# Designing a minibinder for a mitomycin resistance protein

The target is a bacterial mitomycin resistance protein.

Target sequence: MKKATTASDAIHLEQIPNIGKSVANDLRLIGITKPIQLRGKDPLKLYQKINIVTRTHHDPCLLDTFMAAVDFMNGGRPKPWWKFTERRKGIR

Starting binder: KLFDFFLELVSKFEGSTDPEDFKEMMDEFKKKWDELEKAGATDEDLVEFMELAEFFMKHFGVKFLQ

Backbone model:
């Protein structure tokens, strides 16, 4: 499946940069089945909901991945998840 | 070329079980991404880099999302 370079090209979750099969399956567990559903979402709330549903305290890199995915779907250029780590560290 | 960059990483880190190698590999990815961005790489090239980096992280025993 070819990765998207813009939000409009992303039809399936796995096309979003940084989003592989494992993360896409986690998103489906919390009701996010299509990329468009990420527009305007709060990445921290997605991360918190995933942890609750899976009863797992996921590595904070998952939050960075959600930040990257939401940024991309809001129209941002492709960026790797590790570019969001400093922004994450500013969250309580 | 991206392929040559990743071939050198394979040669350097193949079979490693040393946690410090994960940190070094991540540092190399971060440096290379910054170089590509500064050089004006297209979004297509940047996405290709991210895909290859994820592939190498998964296939060399590095777990960064778990």
């Amino acid at each position: 499946m070819k990765k998207a370079t813009t939000a409009s090209d992303a039809i399936h979750l796995e096309q979003i940069p940084n989003i592989g099969k494992s993360v896409a399956n986690d998103l489906r567990l919390i009701g996010i089945t299509k990329p468009i559903q990420l527009r305007g979402k709060d990445p921290l709330k997605l991360y918190q909901k995933i942890n609750i549903v899976t009863r797992t305290h996921h590595d904070p890199c998952l939050l960075d991945t959600f930040m990257a995915a939401v940024d991309f779907m809001n129209g941002g250029r492709p960026k790797p998840w590790w570019k969001f780590t400093e922004r994450r560290k500013g969250i309580r | 070329k991206l392929f040559d960059f990743f071939l050198e990483l394979v040669s350097k880190f193949e079979g490693s079980t040393d946690p410090e190698d994960f940190k070094e590999m991540m540092d190399e990815f971060k440096k290379k991404w910054d170089e590509l961005e500064k050089a004006g790489a297209t979004d297509e090239d940047l996405v290709e880099f991210m895909e290859l980096a994820e592939f190498f992280m998964k296939h060399f025993g590095v777990k960064f999302l778990q």

All structures here are computer models, and all binding effects are predicted from them rather than measured.

## Step 1: D43S and E44Q

Q: Do the binder mutations D43S and E44Q raise, lower or preserve predicted binding?

A: They preserve it, so the starting design remains the baseline, the best so far. In binder helix 3, S43 still rests against target T5 and P78 but gives up the aspartate's salt bridge to R77. Q44 only grazes the target, and binder V47 leaves T5. These contacts seem dispensable here.

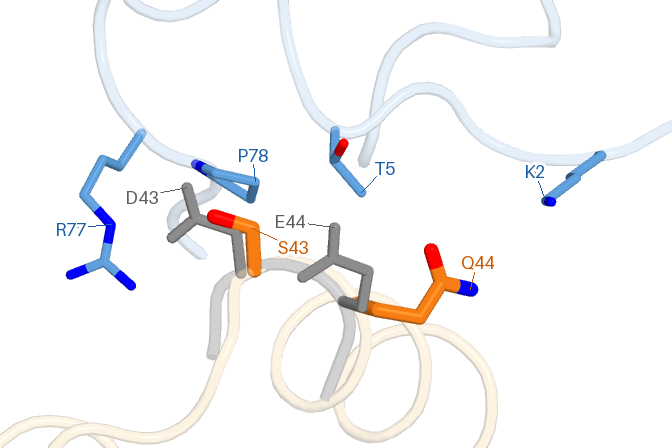
D43S and E44Q near target K2, T5, R77 and P78, with old side chains gray, new ones orange and target residues blue. Each close-up shows one of several predicted models, with close polar atoms joined by dashes; only those that persist from model to model count as bonds in the text.

## Step 2: E54M and F64Y

Q: Do E54M and F64Y strengthen predicted binding?

A: No, it stays about the same, and neither is kept. Position 54 in helix 3 merely brushes the target with either side chain, and loop position 64 makes no lasting contact. Binder M57 reaches target W81, while V47 slips off the target's T5.

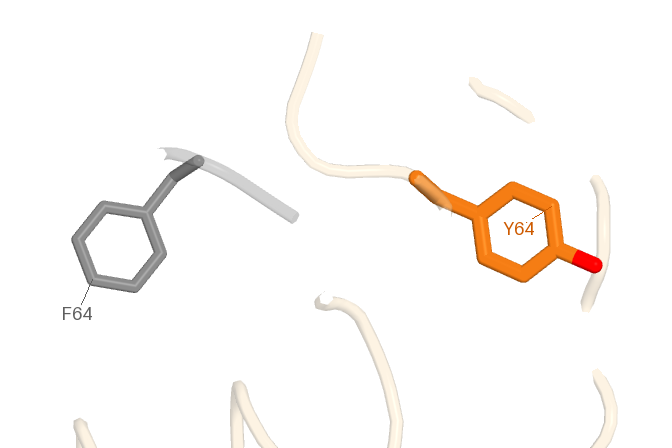
F64Y, with the old binder overlaid on the new pose and no target residue near enough to draw.

## Step 3: M50Y and E51N

Q: Would M50Y and E51N disrupt binding in the model?

A: Yes, severely, and both are dropped. The variant cannot be placed reliably on the target. In helix 3, M50 had nestled among target P17, P78, K79 and P80, and E51 had touched K3. A rigid tyrosine ring may be too bulky there, though E51N could contribute.

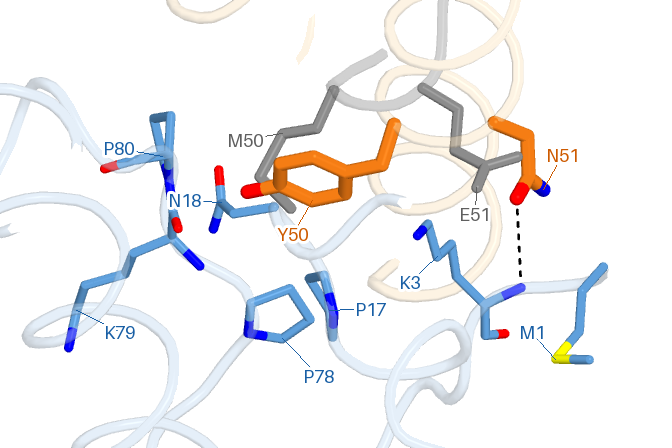
M50Y and E51N with target K3, P17, N18 and P78 to P80.

## Step 4: M26F and E51K

Q: Is the M26F, E51K variant a predicted improvement over the baseline?

A: No, it is on par, and the baseline stands. F26 in helix 2 meets target W81 and W82 as methionine did, although binder F29 loses W82. K51 lets go of target K3, plausibly because like charges repel, at no evident net cost.

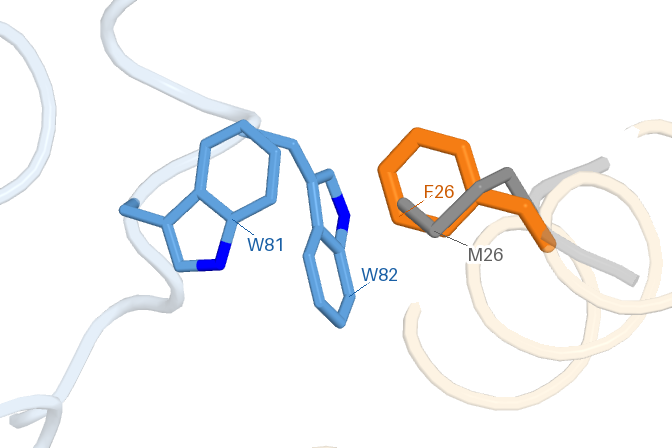
M26F beside target W81 and W82.

## Step 5: K30H and M50I

Q: Would K30H and M50I help or hurt the modelled interaction?

A: They help, and become part of the baseline. H30 in helix 2 keeps the lysine's contact with target W82. I50 holds target P78 to P80 and trades P17 for N18. The backbone of binder A41 gains a hydrogen bond to target R77, while M26 leaves the target's W81. Compact, branched isoleucine may seat the binder better, but histidine could share the credit.

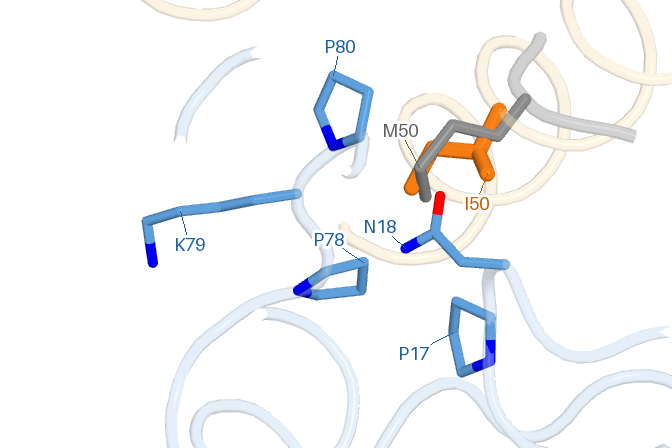
M50I among target P17, N18 and P78 to P80.

## Step 6: W33F and D43N

Q: True or false: W33F and D43N would favor predicted binding.

A: True, and both are carried forward. F33 in helix 2 releases target P78 but still covers K79, P80 and K83. N43 replaces the salt bridge with hydrogen bonds to target R77 and the T5 backbone; its amide can donate a hydrogen bond as well as accept one. Binder E37 now forms a salt bridge with target K79, and binder L46 settles against R77 and P78, perhaps using room freed by the smaller ring.

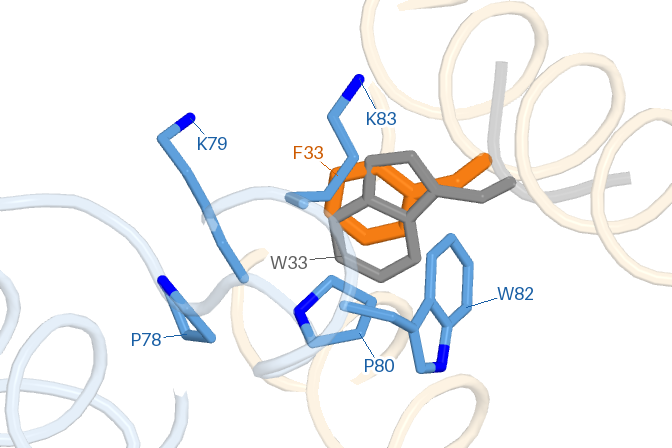
W33F against target P78, K79, P80, W82 and K83.

## Step 7: N43D, I50M and A53F

Q: Do N43D, I50M and A53F raise, lower or preserve predicted binding?

A: They lower it sharply and are discarded. D43 swaps its hydrogen bonds for the old salt bridge, and M50 reaches target P17 again. F53 in helix 3 presses on target W82, which alanine hardly reached, while binder M26 and F29 lose that tryptophan, suggesting crowding. Binder F33 also leaves target K79, and a new salt bridge from E37 to target K83 does not compensate.

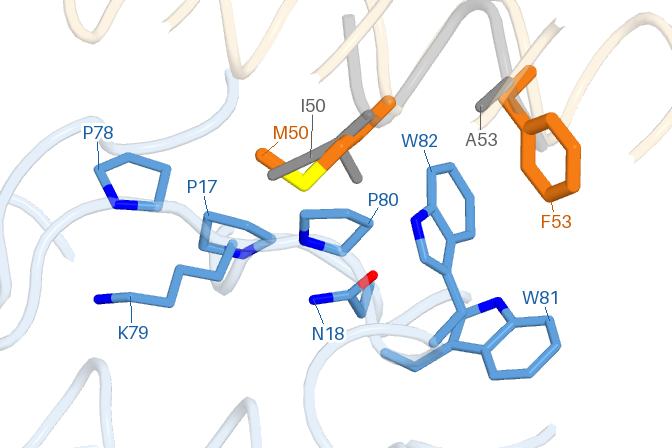
I50M and A53F near target P17, N18 and P78 to W82.

## Step 8: F33W and I50L

Q: Do F33W and I50L strengthen modelled binding?

A: No, it gets much weaker, so neither stays. W33 regains target P78, and L50 touches the same residues as isoleucine. The losses lie nearby: binder E37 parts from target K79, and binder L46 from R77 and P78. Side-chain shape probably affects how well the neighbors fit.

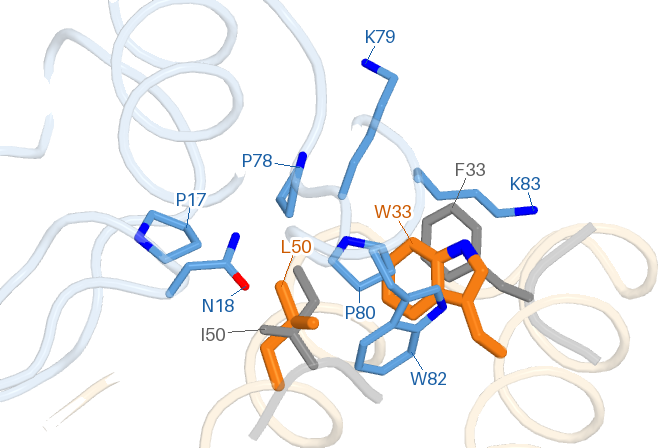
F33W and I50L around target P78 to P80, W82 and K83.

## Step 9: F49R and E51V

Q: Would F49R and E51V disrupt predicted binding?

A: Yes, badly, and the baseline holds. No dependable binding arrangement emerges. F49 in helix 3 had lain against target P80 and W82, a nonpolar surface that likely suits charged arginine poorly. Any effect of replacing E51, beside target K3, cannot be separated out.

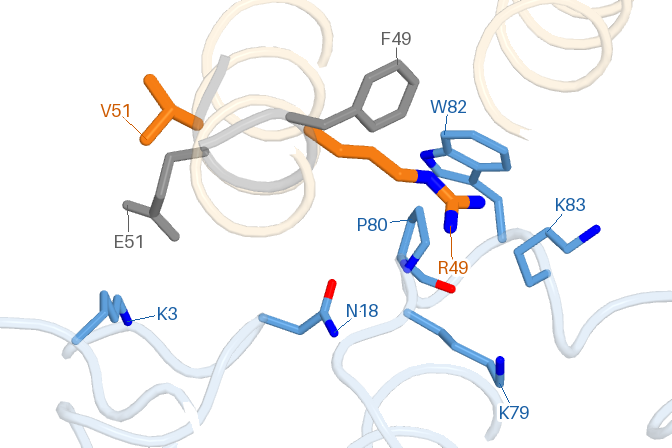
F49R and E51V overlaid on the earlier pose, near target K3, P80 and W82.

## Step 10: F33W and F49Y

Q: Is the F33W, F49Y variant an improvement in the model?

A: No, it is a large step backward and is set aside. W33 matches phenylalanine's contacts, but Y49 keeps only target W82, losing P80. Binder A53 gains W82, while E37 loses its salt bridge to target K79 and E54 its hydrogen bond to target W81. The added bulk or hydroxyl may disturb a close fit.

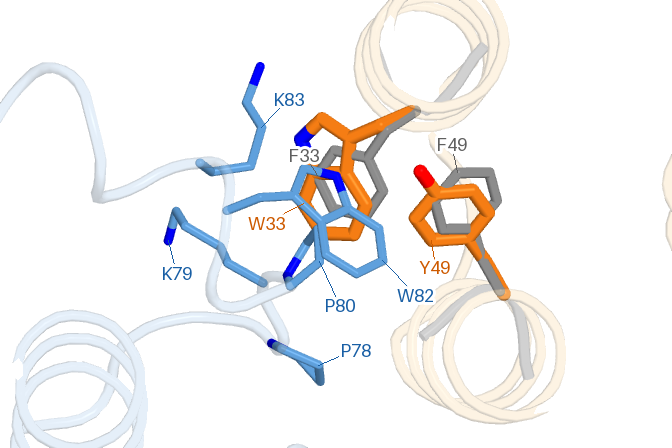
F33W and F49Y beside target P78 to P80, W82 and K83.

## Step 11: F33L and F49M

Q: Would F33L and F49M help or hurt predicted binding?

A: They hurt it greatly and are not kept. L33 loses target K79, and M49 has no persistent target contact. Binder A53 again meets target W82, and the same E37 and E54 bonds disappear. Being hydrophobic seems insufficient here; flat rings may fit this proline and tryptophan surface better.

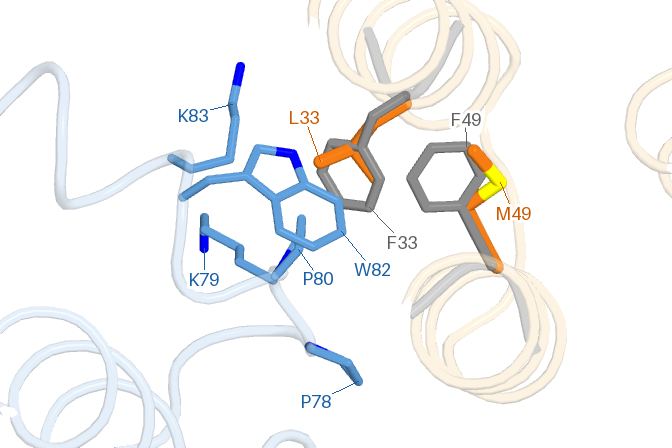
F33L and F49M beside target P78 to P80, W82 and K83.

## Step 12: F3P and L65P

Q: True or false: F3P and L65P would favor binding in the model.

A: True, and both join the baseline. Binder position 3, in helix 1, stays off the target. The tail, however, now docks: P65 meets target C61 and L62, binder F64 meets target W81, and binder Q66 forms backbone-to-backbone hydrogen bonds with target G20 and K21. Binder F49 loses target P80, and E54 its bond to W81. Proline's rigidity may steady the tail, though F3P could act indirectly.

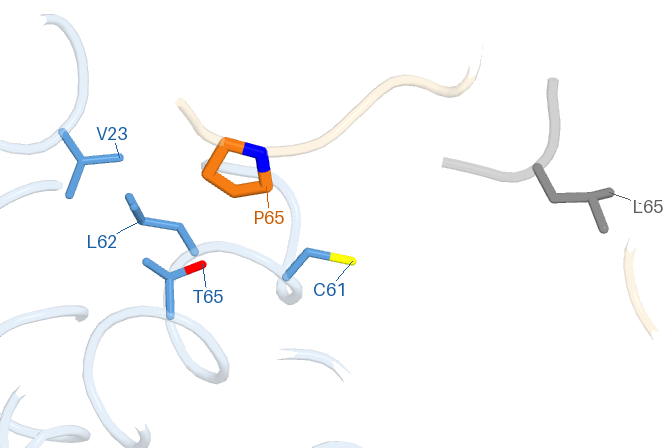
L65P near target V23, C61, L62 and T65, with the old binder overlaid on the new pose.

## Step 13: V47P and F49Y

Q: Do V47P and F49Y raise, lower or preserve modelled binding?

A: They lower it steeply and are dropped. The model finds no convincing placement. V47 had touched target K3, T5 and P78, and F49 had touched W82. Proline lacks a backbone NH and may distort helix 3, but F49Y also accompanied the decline in step 10.

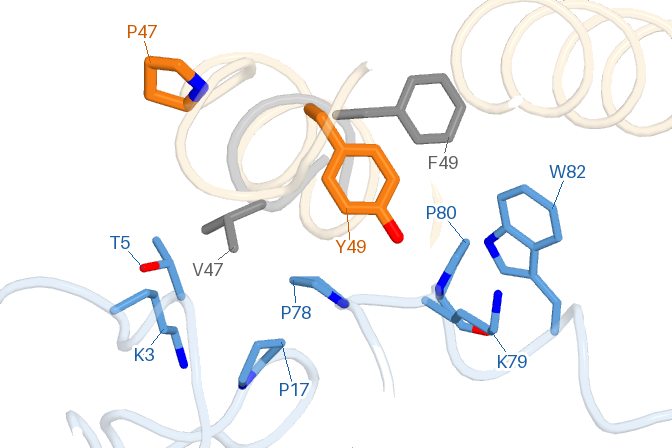
V47P and F49Y overlaid on the earlier pose, near target K3, T5, P78 and W82.

## Step 14: I50M and P65L

Q: Do I50M and P65L strengthen predicted binding?

A: No, it weakens, and the baseline stays. M50 adds target P17, but binder L46 comes away from R77 and P78. L65 abandons target C61 and L62, and binder Q66 loses its bond to G20. This fits the idea that proline holds the tail in place, although either reversal could be costly.

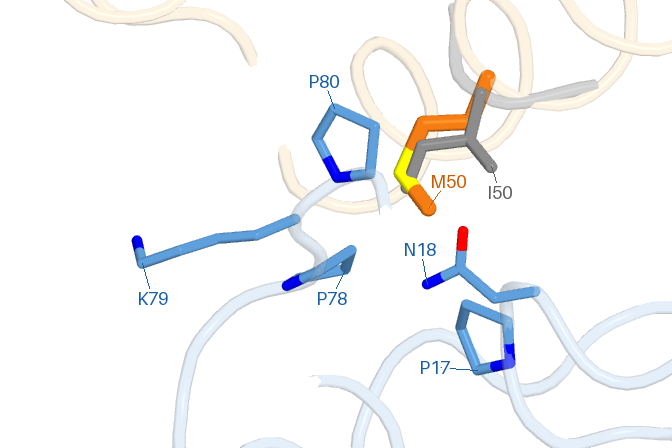
I50M among target P17, N18 and P78 to P80.

## Step 15: F33Y and N43Q

Q: Would F33Y and N43Q disrupt the modelled interaction?

A: Yes, strongly, so both are discarded. Y33 adds a hydrogen bond to the backbone of target P78, yet binder E37 loses its salt bridge to K79. Q43 still touches target T5 and P78 but no longer bonds to T5 or R77. Its extra carbon probably puts the amide out of position.

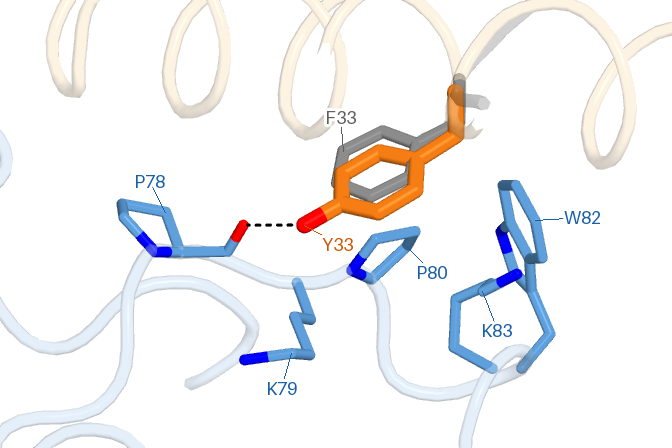
F33Y with target P78 to P80, W82 and K83.

## Step 16: F33Y, N43E and F64H

Q: Is the F33Y, N43E, F64H variant a predicted improvement?

A: No, it is a step backward and is not adopted. Y33 again bonds to target P78 as E37 parts from the target's K79. E43 forms a salt bridge with target R77 but lacks the T5 hydrogen bond. The more polar H64 leaves target W81 and only skims C61. The tail loosens too, with binder P65 losing target L62 and Q66 its bond to target K21.

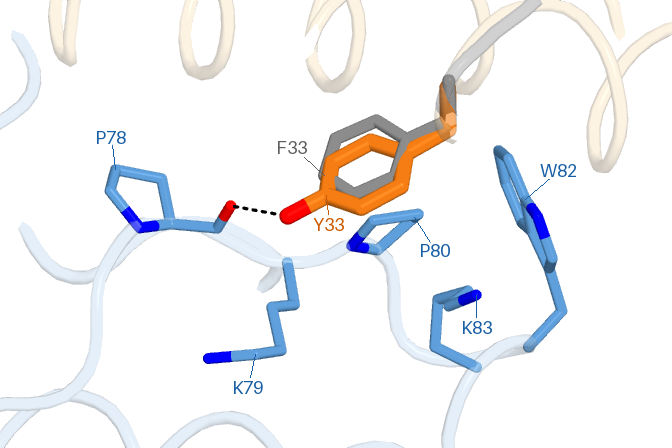
F33Y with target P78 to P80, W82 and K83.

## Step 17: M26F, E44Q and F49L

Q: Would M26F, E44Q and F49L help or hurt predicted binding?

A: They hurt it, and none is kept. F26 and Q44 maintain their contacts with target W82 and T5, and binder P65 gains target T65, but L49 falls away from W82. F49L is the likeliest cause, since the other mutations appeared in neutral steps.

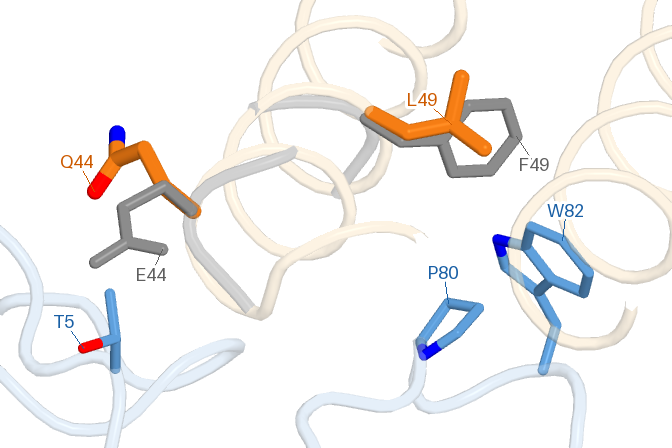
E44Q and F49L near target T5, P80 and W82.

## Step 18: L2I, F29L and E51Q

Q: True or false: L2I, F29L and E51Q would favor predicted binding.

A: True, and all are kept. Position 2 in helix 1 stays away from the target, L29 in helix 2 retains target W82, and Q51 retains target K3. Binder P65 adds target T65, but that also happened in step 17, so the contacts do not explain the gain.

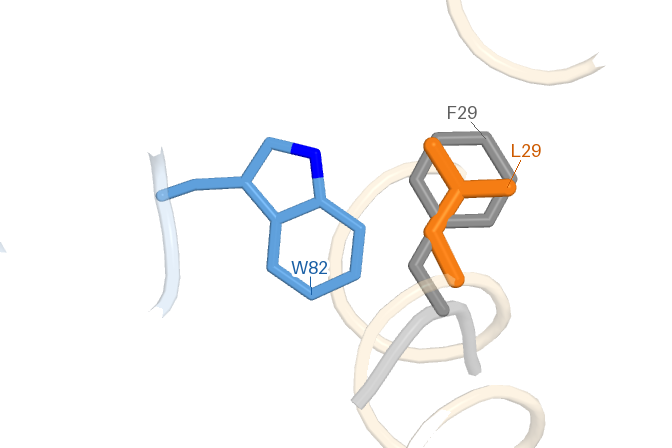
F29L beside target W82.

## What the target wants

The best design comes from step 18 and is predicted to bind far better than the start, with a confidently modelled interface. It carries L2I, F3P, F29L, K30H, W33F, D43N, M50I, E51Q and L65P.

Final binder: KIPDFFLELVSKFEGSTDPEDFKEMMDELHKKFDELEKAGATNEDLVEFIQLAEFFMKHFGVKFPQ

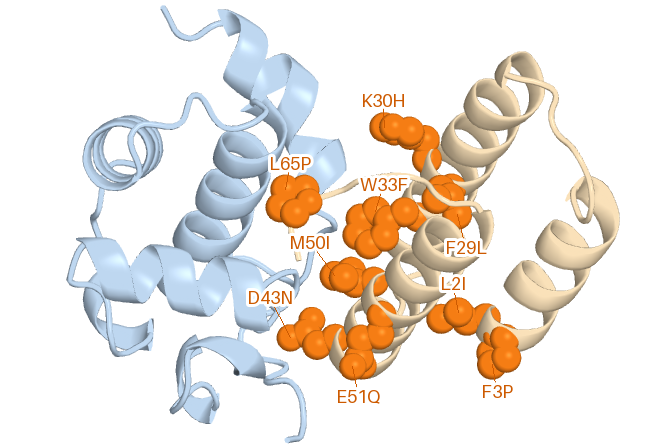
The final complex, with the target pale blue, the binder pale orange and changed side chains as orange spheres.

Because mutations came in groups, individual preferences are inferences. The predictions favor close packing around the target's R77 to K83 stretch, with phenylalanine at binder positions 33 and 49 and isoleucine at 50. Binder M26, L29 and H30 help enclose target W82, while nonpolar L46 and V47 cover target P78.

For polar contacts, the models favor asparagine at binder position 43, linking target T5 and R77, and retain acidic D34 and E37 opposite target K83 and K79. A tail of F64, P65 and Q66 extends the interface to target W81, C61, L62, T65, G20 and K21.

Binder positions 26, 44 and 51 appear more tolerant. The predictions argue against replacing F33, F49 or I50, even with similar residues, and against longer side chains at 43, a bulky ring at 53 or proline within helix 3.